Designing a minibinder against succinoglycan biosynthesis protein ExoI

How can a small helical protein grip a surface where greasy side chains lie among charges of both signs? It must cover the nonpolar groups while offering the charged ones a fair exchange for the water they lose. That is the problem posed by this loop-rich site on the target, succinoglycan biosynthesis protein ExoI from the Sinorhizobium/Ensifer group. Nothing here is measured in a laboratory: structures and binding outcomes alike are computed.

Target sequence: MTRIKSAVAAGGRRAPHSARLGSASTRTIGAVLAALLMTHDAGAAEPIIGQASVIDGDTIEIAGERVQLNSVDAPEEWQVCLDERGADYRCGKESASALDAFLSASRPTRCEFAGRDRYGRFVGTCFRADGKDVNRWLIESGNAVDRDTDNKGLYASAQQTAKSNGAGIWRAQPEHACAARVGRVNRKPSC

Starting binder, 64 residues: MEVDEEFEEIKEEIKEALKGKDYDKARRLLRRMRRLLDKYPGEDLYFFNPAWQWRYAVERYLGQ

This is the structural model for those sequences.
């Protein structure tokens, strides 16, 4: 009847005290380490706060740090656009000046981390001291467009407002924009 | 690759070329952008469109 003795020995479940003590210590240490790791990963970068200098219509500098405005594509400094008469105007300079005036009206500027671009630059969503969203305002005022259509138009409604109001870069009349396009491609339907 | 992705790539390459004053490269990239936008003429014919305005601005800058 040797198998009955083995069953009784298996019934004596008090033997693995050291394994339980080791497991308890390991679990305690492991839980603390896991909690610390999760805490350390909570934020990718701290906000940047200070007086902003405008580099161009979608780039600012605060305390020596360059900030790219998230989901904002402003005209280049050299860029011209069409005005409501179909004439060129310096929309890149206009957008940069408008950004500078907007930031200057309520200091400091606070830029919250939104990611890094492919060059490792800080990409931020920025706010004035009065709480106004700088990125949204640039688009809503027609000083920039929504850069990232893959984000399902993060500022799509702001851009539609700018278009409907003929604000900034949206001031060109459809007939002038169409005429400029026809002259460039020379094979498209007339306006 | 989608037209929007290819357009954004060419746009960034033109920006880089202009920053480096490599106008020959910028002109080659502009020709590539023209071919891209010409493949989809019906989408933009009757509307003011940022893609066509960007192309126009590059053409003006390069004296094209």
């Amino acid at each position: 009847m040797t198998r009955i003795k083995s069953a009784v020995a298996a019934g004596g479940r008090r033997a693995p005290h050291s394994a339980r003590l080791g497991s308890a210590s390991t679990r305690t240490i492991g839980a603390v380490l896991a909690a610390l790791l999760m805490t350390h990963d909570a934020g990718a970068a701290e906000p940047i706060i200070g007086q902003a200098s405008v580099i161009d219509g979608d780039t600012i500098e605060i305390a020596g740090e360059r900030v790219q405005l998230n989901s904002v594509d402003a005209p280049e400094e050299w860029q011209v656009c069409l005005d409501e008469r179909g004439a060129d105007y310096r929309c890149g300079k206009e957008s940069a000046s408008a950004l500078d005036a907007f930031l200057s009206a309520s200091r400091p500027t606070r830029c919250e981390f939104a990611g890094r671009d492919r060059y490792g630059r800080f990409v931020g969503t920025c706010f004035r001291a009065d709480g106004k969203d700088v990125n949204r305002w640039l688009i809503e005022s027609g000083n920039a467009v929504d850069r990232d259509t893959d984000n399902k138009g993060l500022y799509a409604s702001a851009q539609q407002t700018a278009k409907s109001n003929g604000a900034g870069i949206w001031r060109a009349q459809p007939e002038h924009a169409c005429a400029a396009r026809v002259g460039r491609v020379n094979r498209k339907p007339s306006c | 690759m989608e037209v929007d992705e290819e357009f954004e790539e060419i746009k960034e390459e033109i920006k880089e070329a202009l920053k480096g004053k490599d106008y020959d490269k910028a002109r080659r990239l502009l020709r590539r952008m023209r071919r891209l936008l010409d493949k989809y003429p019906g989408e933009d014919l009757y509307f003011f469109n940022p893609a066509w305005q960007w192309r126009y601005a590059v053409e003006r800058y390069l004296g094209q």

Each variant is made from the baseline, meaning the best design so far. All mutations are in the binder.

Variant 1. Q: In helix 3, Phe48 rests against target Trp170, Ala172 and Ala177, while Trp54 covers target Glu76, Trp78 and Gln79. What happens with p.Phe48Leu and p.Trp54Lys together? A: The variant is predicted to bind worse, so the starting design remains the baseline. No reliable bound arrangement emerges. Removing both aromatic side chains may sacrifice too much packing surface.

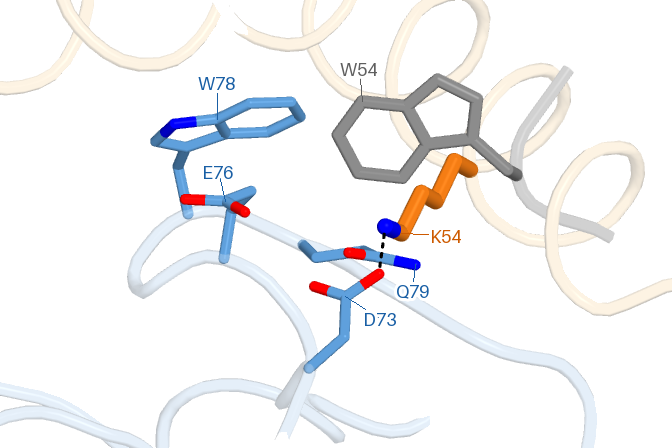
The site of p.Trp54Lys with target Asp73, Glu76, Trp78 and Gln79, showing the old side chain in gray, the new one in orange and target residues in blue. Here and below, any dashes link polar atoms that lie close in one sampled model; a bond that most other predictions lack is treated as absent in the text.

Variant 2. Q: What does p.Phe48Leu do alone, replacing the ring that meets target Trp170, Ala172 and Ala177? A: Predicted binding is essentially unchanged, and the baseline keeps Phe48. Leu48 makes no lasting contact with the target, so the ring's contacts appear dispensable. This points to Lys54, alone or in combination with Leu48, as the likely trouble in variant 1.

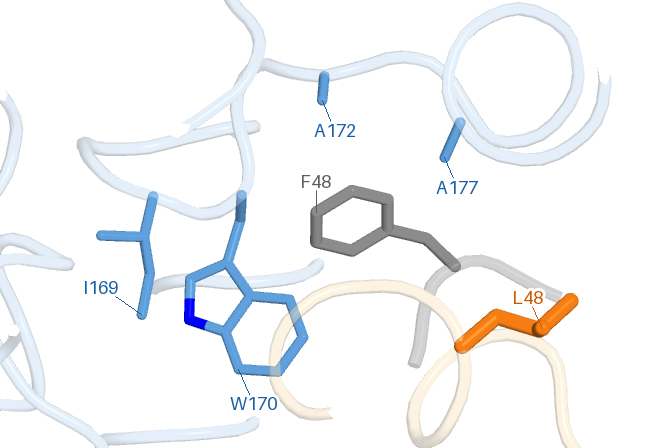
The site of p.Phe48Leu with target Ile169, Trp170, Ala172 and Ala177.

Variant 3. Q: Asp4 in helix 1 grazes target Thr149, and loop residue Tyr46 grazes target Arg181. How do p.Asp4Ser and p.Tyr46Ser fare? A: The pair is expected to enhance affinity, and both serines enter the baseline. Ser4 settles against target Thr149 and hydrogen-bonds to it, while Ser46 lightly brushes target Lys163 and Trp170. The hydrogen bond is a plausible contributor, but neither mutation is tested alone.

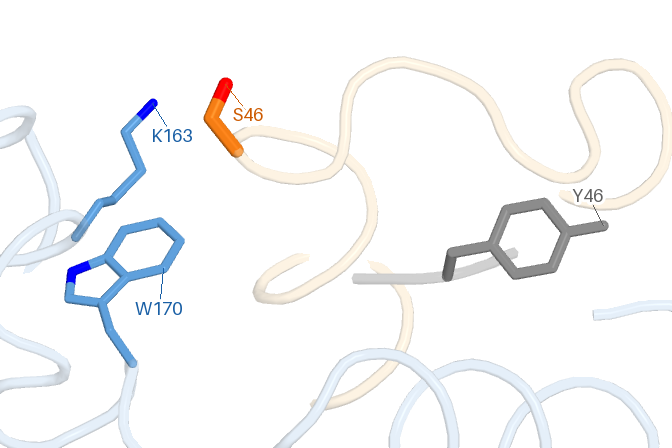
The site of p.Tyr46Ser with target Lys163 and Trp170, the old binder overlaid on the new pose.

Variant 4. Q: Loop residue Leu45 has only glancing contact with target Pro174. What follows from p.Leu45Arg? A: Predicted binding is reduced, and Leu45 stays. The variant cannot be placed on the target with confidence. One possibility is that this position suits a nonpolar side chain better than a charged one, particularly a positive one near target Arg181.

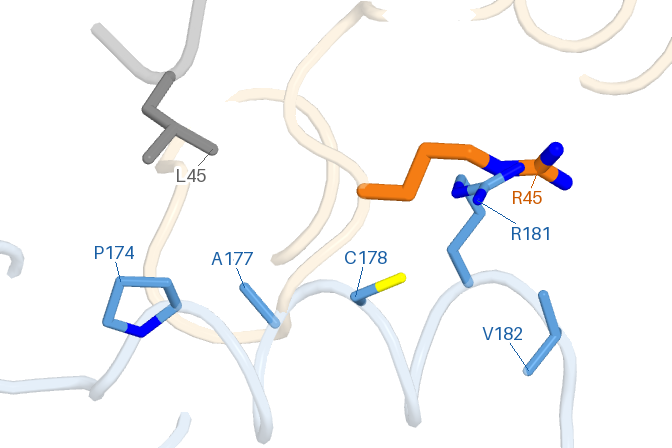
The p.Leu45Arg variant overlaid on the earlier pose, with target Pro174, Ala177, Cys178, Arg181 and Val182.

Variant 5. Q: Lys15 in helix 1 lies against target Glu76 and forms a salt bridge with it, but also sits near the like charge of target Arg147. Loop residue Gly42 just reaches target Arg181. What is the effect of p.Lys15Thr with p.Gly42Trp? A: This variant is predicted to bind worse and is set aside. Thr15 only skims Glu76, while Trp42 nestles against target Pro174, Cys178 and Cys191. Salt bridges also appear from binder Glu12 to target Arg118 and from binder Asp38 to target Arg181. Losing the Lys15 bridge, or glycine's backbone freedom, may outweigh these additions.

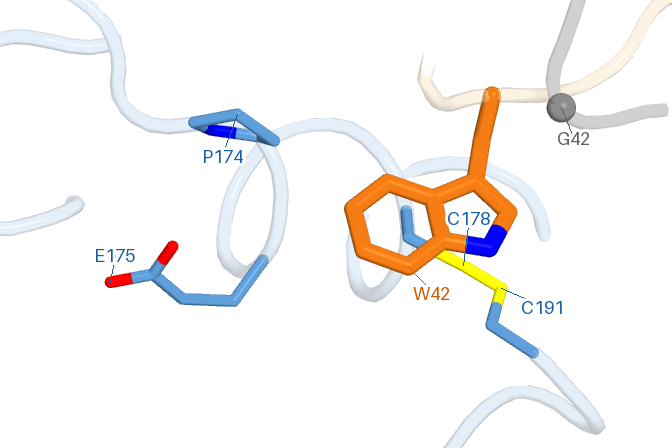
The site of p.Gly42Trp with target Pro174, Glu175, Cys178 and Cys191.

Variant 6. Q: Trp54 in helix 3 spans target Glu76, Trp78 and Gln79. How does p.Trp54Tyr compare? A: Predicted binding is improved, and Tyr54 is carried forward. Of those partners it keeps only Trp78, so the contacts alone do not explain the gain. Read alongside variant 1, this suggests that an aromatic ring suits the position and that a smaller one fits more comfortably.

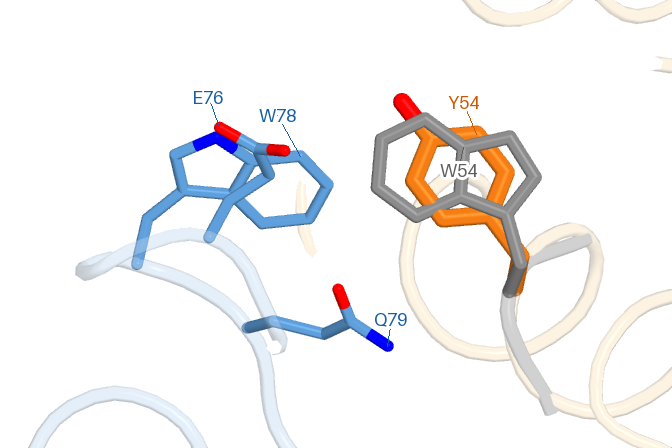
The site of p.Trp54Tyr with target Glu76, Trp78 and Gln79.

Variant 7. Q: In the current baseline, Gln53 of helix 3 lightly contacts target Cys81, Leu82 and Ile169. What comes of p.Gln53Glu? A: It is expected to reduce affinity, so Gln53 remains. Glu53 forms a salt bridge with target Arg181, but the binder shifts. Although binder Leu45 gains packing against target Val185 and Pro189, binder Trp52 loses its packing with Arg181, and binder Tyr56 with Leu82. Binder Lys19 also approaches the positive target Arg121. The new bridge probably costs more in overall fit than it returns.

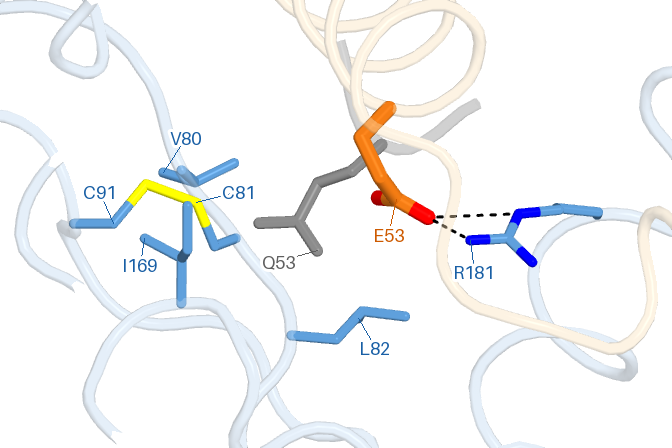
The site of p.Gln53Glu with target Cys81, Leu82, Ile169 and Arg181.

Variant 8. Q: Lys11 in helix 1 forms a salt bridge with target Asp73, and loop residue Phe47 brushes target Ala177. Tyr56 in helix 3 lies against target Leu82, Asp88 and Ala180, hydrogen-bonding to Asp88. What do p.Lys11Arg, p.Phe47Trp and p.Tyr56Phe do together? A: Predicted binding is greatly reduced, and the baseline stands. No trustworthy pose is found. Each swap looks conservative, yet Phe56 lacks the hydrogen-bonding hydroxyl and the other new side chains need more room. Any of these changes could be responsible.

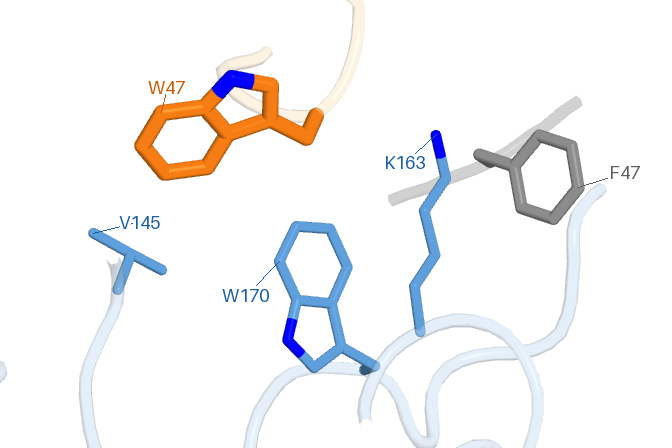
The site of p.Phe47Trp, overlaid on the earlier pose, with target Val145, Lys163 and Trp170.

Variant 9. Q: Neither Leu30 in helix 2 nor Ala51 in helix 3 consistently touches the target. What about p.Leu30His with p.Ala51Leu? A: The variant is predicted to bind far worse and is dropped. The new residues do not engage the target either, so contacts offer no explanation. The mutations may disturb how the binder's own helices fit together.

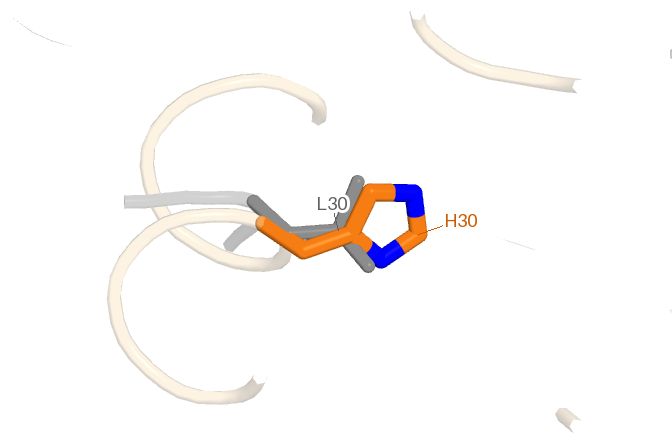
The site of p.Leu30His, with no target residue near enough to draw.

Variant 10. Q: Lys11 pairs with target Asp73, Phe47 skims target Ala177, and Gln53 grazes target Cys81, Leu82 and Ile169. Where do p.Lys11Tyr, p.Phe47Trp and p.Gln53Tyr lead? A: They are expected to reduce affinity sharply, and none is kept. The binder's placement is uncertain. Tyrosine cannot preserve the salt bridge at position 11, and larger side chains at 47 and 53 may crowd the interface, but these effects cannot be separated.

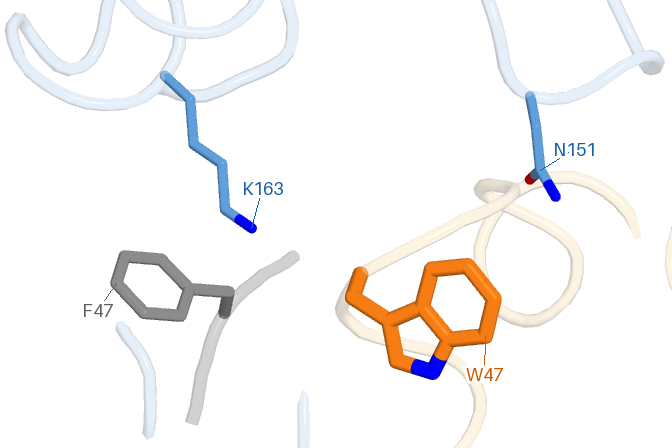
The site of p.Phe47Trp, overlaid on the earlier pose, with target Asn151 and Lys163.

Variant 11. Q: Val3, near the start of helix 1, has no stable target contact. How does the design respond to p.Val3Phe? A: Predicted binding stays about the same, and Val3 is retained. Phe3 finds no lasting partner either, so its extra nonpolar surface presumably goes unused.

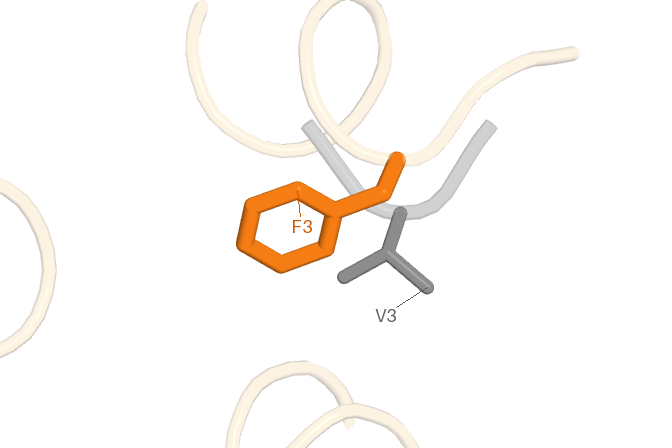
The site of p.Val3Phe, with no target residue within drawing range.

Variant 12. Q: Loop residue Asp44 has no regular target partner, while Gln53 lightly meets target Cys81, Leu82 and Ile169. What results from p.Asp44Ser and p.Gln53Tyr? A: The combination is predicted to bind much worse, leaving the baseline as it is. It yields no dependable pose. Tyr53 is shared with variant 10, which makes a bulky ring here a reasonable suspect, although it is never tested alone.

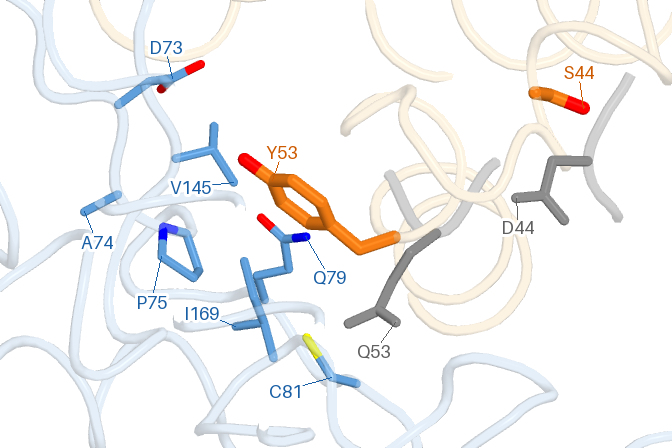
A view of p.Gln53Tyr and p.Asp44Ser with target residues including Gln79, Cys81, Val145 and Ile169.

Variant 13. Q: Leu45 now rests against target Arg181, and Glu59 in helix 3 lies along target Arg184, forming a salt bridge. What happens with p.Leu45Asp and p.Glu59Lys? A: Predicted binding is reduced, and neither mutation is adopted. The binder shifts, and neither new residue holds on to the target. Lost leucine packing would agree with variant 4, though reversing the charge beside Arg184 could matter just as much.

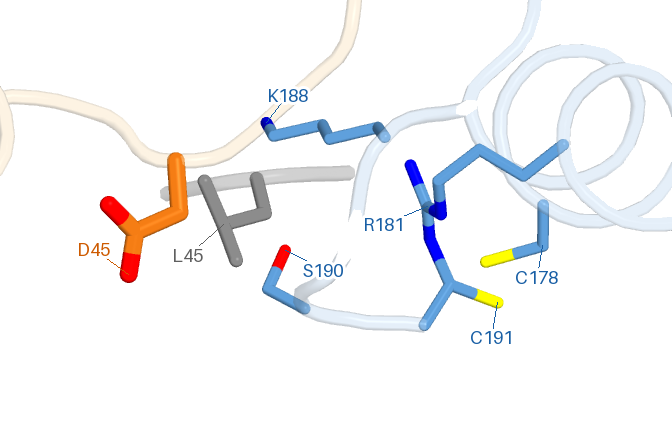
The site of p.Leu45Asp with target Cys178, Arg181, Lys188, Ser190 and Cys191.

Variant 14. Q: In the loop, Ser46 currently has no firm target contact and Phe47 brushes target Ala177. Pro50 in helix 3 sits against target Val145 and Trp170. How do p.Ser46Leu, p.Phe47Tyr and p.Pro50Ile fare? A: A large reduction in affinity is expected, so the baseline holds. The bound arrangement cannot be modelled reliably. Replacing proline may alter both its nonpolar fit and the start of the helix, but the loop mutations could also contribute.

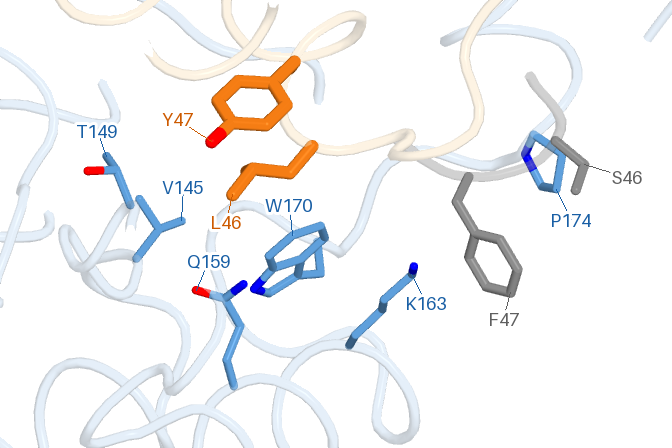
A view of p.Phe47Tyr and p.Ser46Leu, overlaid on the earlier pose, with target residues including Val145, Gln159, Lys163 and Trp170.

Variant 15. Q: Glu8 in helix 1 lies near the like charge of target Asp73, and Arg55 in helix 3 hydrogen-bonds to the backbone of target Arg181. What do p.Glu8Phe and p.Arg55Val bring? A: The variant is predicted to bind better and becomes the baseline. Phe8 lies against target Asp73 and Arg147, while Val55 has no persistent target contact. The binder shifts: its Arg34 and Gln53 hydrogen-bond to the backbones of target Arg181 and Leu82, respectively, and its Pro50 reaches target Ile169. Arg34 also escapes the like charge of target Arg184, though binder Glu59 loses its bridge to that residue and binder Arg60 leaves target Val80. Trading repulsion for packing at position 8 plausibly helps, but either mutation could drive the rearrangement.

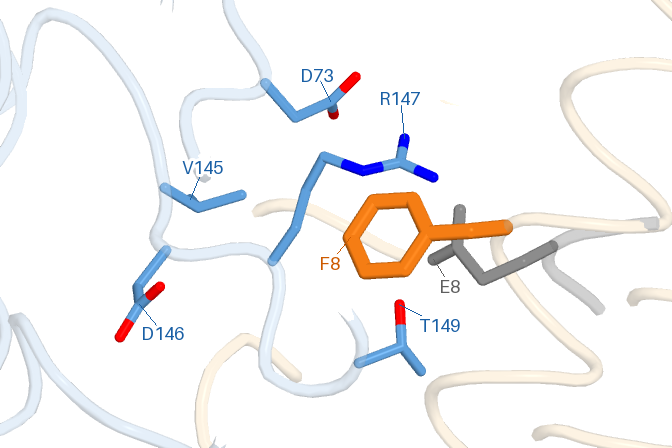
The site of p.Glu8Phe with target Asp73, Val145, Asp146, Arg147 and Thr149.

Variant 16. Q: Lys25 in helix 2 has no settled target contact, loop residue Asp44 now forms a salt bridge with target Lys163, and Asn49 in helix 3 grazes target Trp170 and Ala177. What follows from p.Lys25Arg, p.Asp44Ala and p.Asn49Asp? A: Predicted binding is improved, and all three are kept. Arg25 and Ala44 make no sustained target contact, while Asp49 rests against Ala177. Elsewhere, binder Glu12 hydrogen-bonds to target Tyr119, binder Ser46 hydrogen-bonds to target Gln159, and binder Ala57 meets target Trp78. Aspartate often stabilizes the beginning of a helix, so the benefit may be indirect, but no single mutation can be credited.

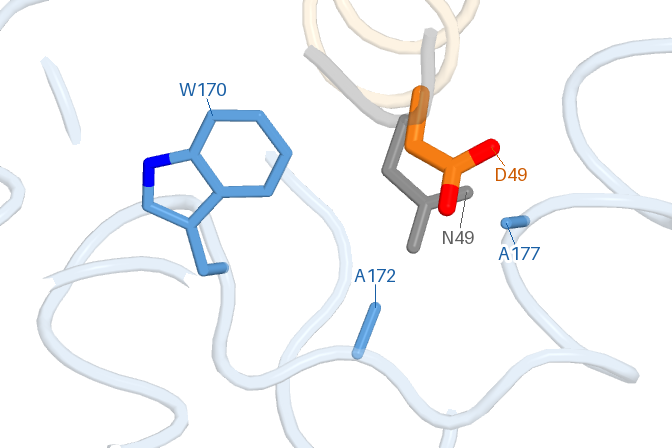
The site of p.Asn49Asp with target Trp170, Ala172 and Ala177.

Variant 16 is the best design overall. It is predicted to bind far better than the start, with a confidently modelled interface, and carries p.Asp4Ser, p.Glu8Phe, p.Lys25Arg, p.Asp44Ala, p.Tyr46Ser, p.Asn49Asp, p.Trp54Tyr and p.Arg55Val.

Final sequence: MEVSEEFFEIKEEIKEALKGKDYDRARRLLRRMRRLLDKYPGEALSFFDPAWQYVYAVERYLGQ

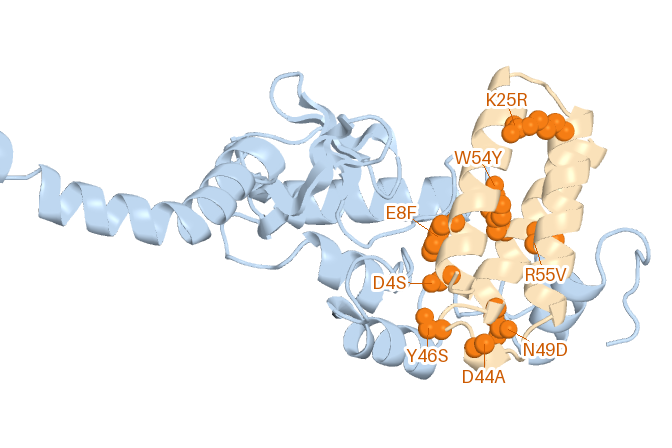
The whole final complex, with the target in pale blue, the binder in pale orange and side chains that differ from the start as orange spheres.

What, then, does this target want from a binder? The predictions favor an interface carried mainly by helices 1 and 3. On helix 1, they favor positive side chains at 11 and 15 facing target Asp73 and Glu76, and hydrogen-bonding glutamates at 12 and 16 facing target Tyr119. Phenylalanine is preferred to glutamate at 8, at least alongside Val55.

On helix 3, the favored design sets Pro50 against target Val145, Ile169 and Trp170, and Trp52 against target Ala180 and Arg181. A neutral amide at 53 bonds to the backbone of target Leu82, while the Tyr56 hydroxyl and the Arg60 charge engage target Asp88. Binder Leu18, Tyr54, Ala57 and Tyr61 gather around target Trp78, with tyrosine preferred to tryptophan at 54.

The predictions disfavor arginine at 45 and glutamate at 53. Less directly, since these changes come in combinations, they caution against tyrosine at 53, lysine at 54, larger aromatics at 47, and replacing Lys11, Lys15, Pro50 or Tyr56. The same caution extends to Leu30 and Ala51, which may support the binder's fold. Above all, they favor preserving the overall fit over adding an isolated contact.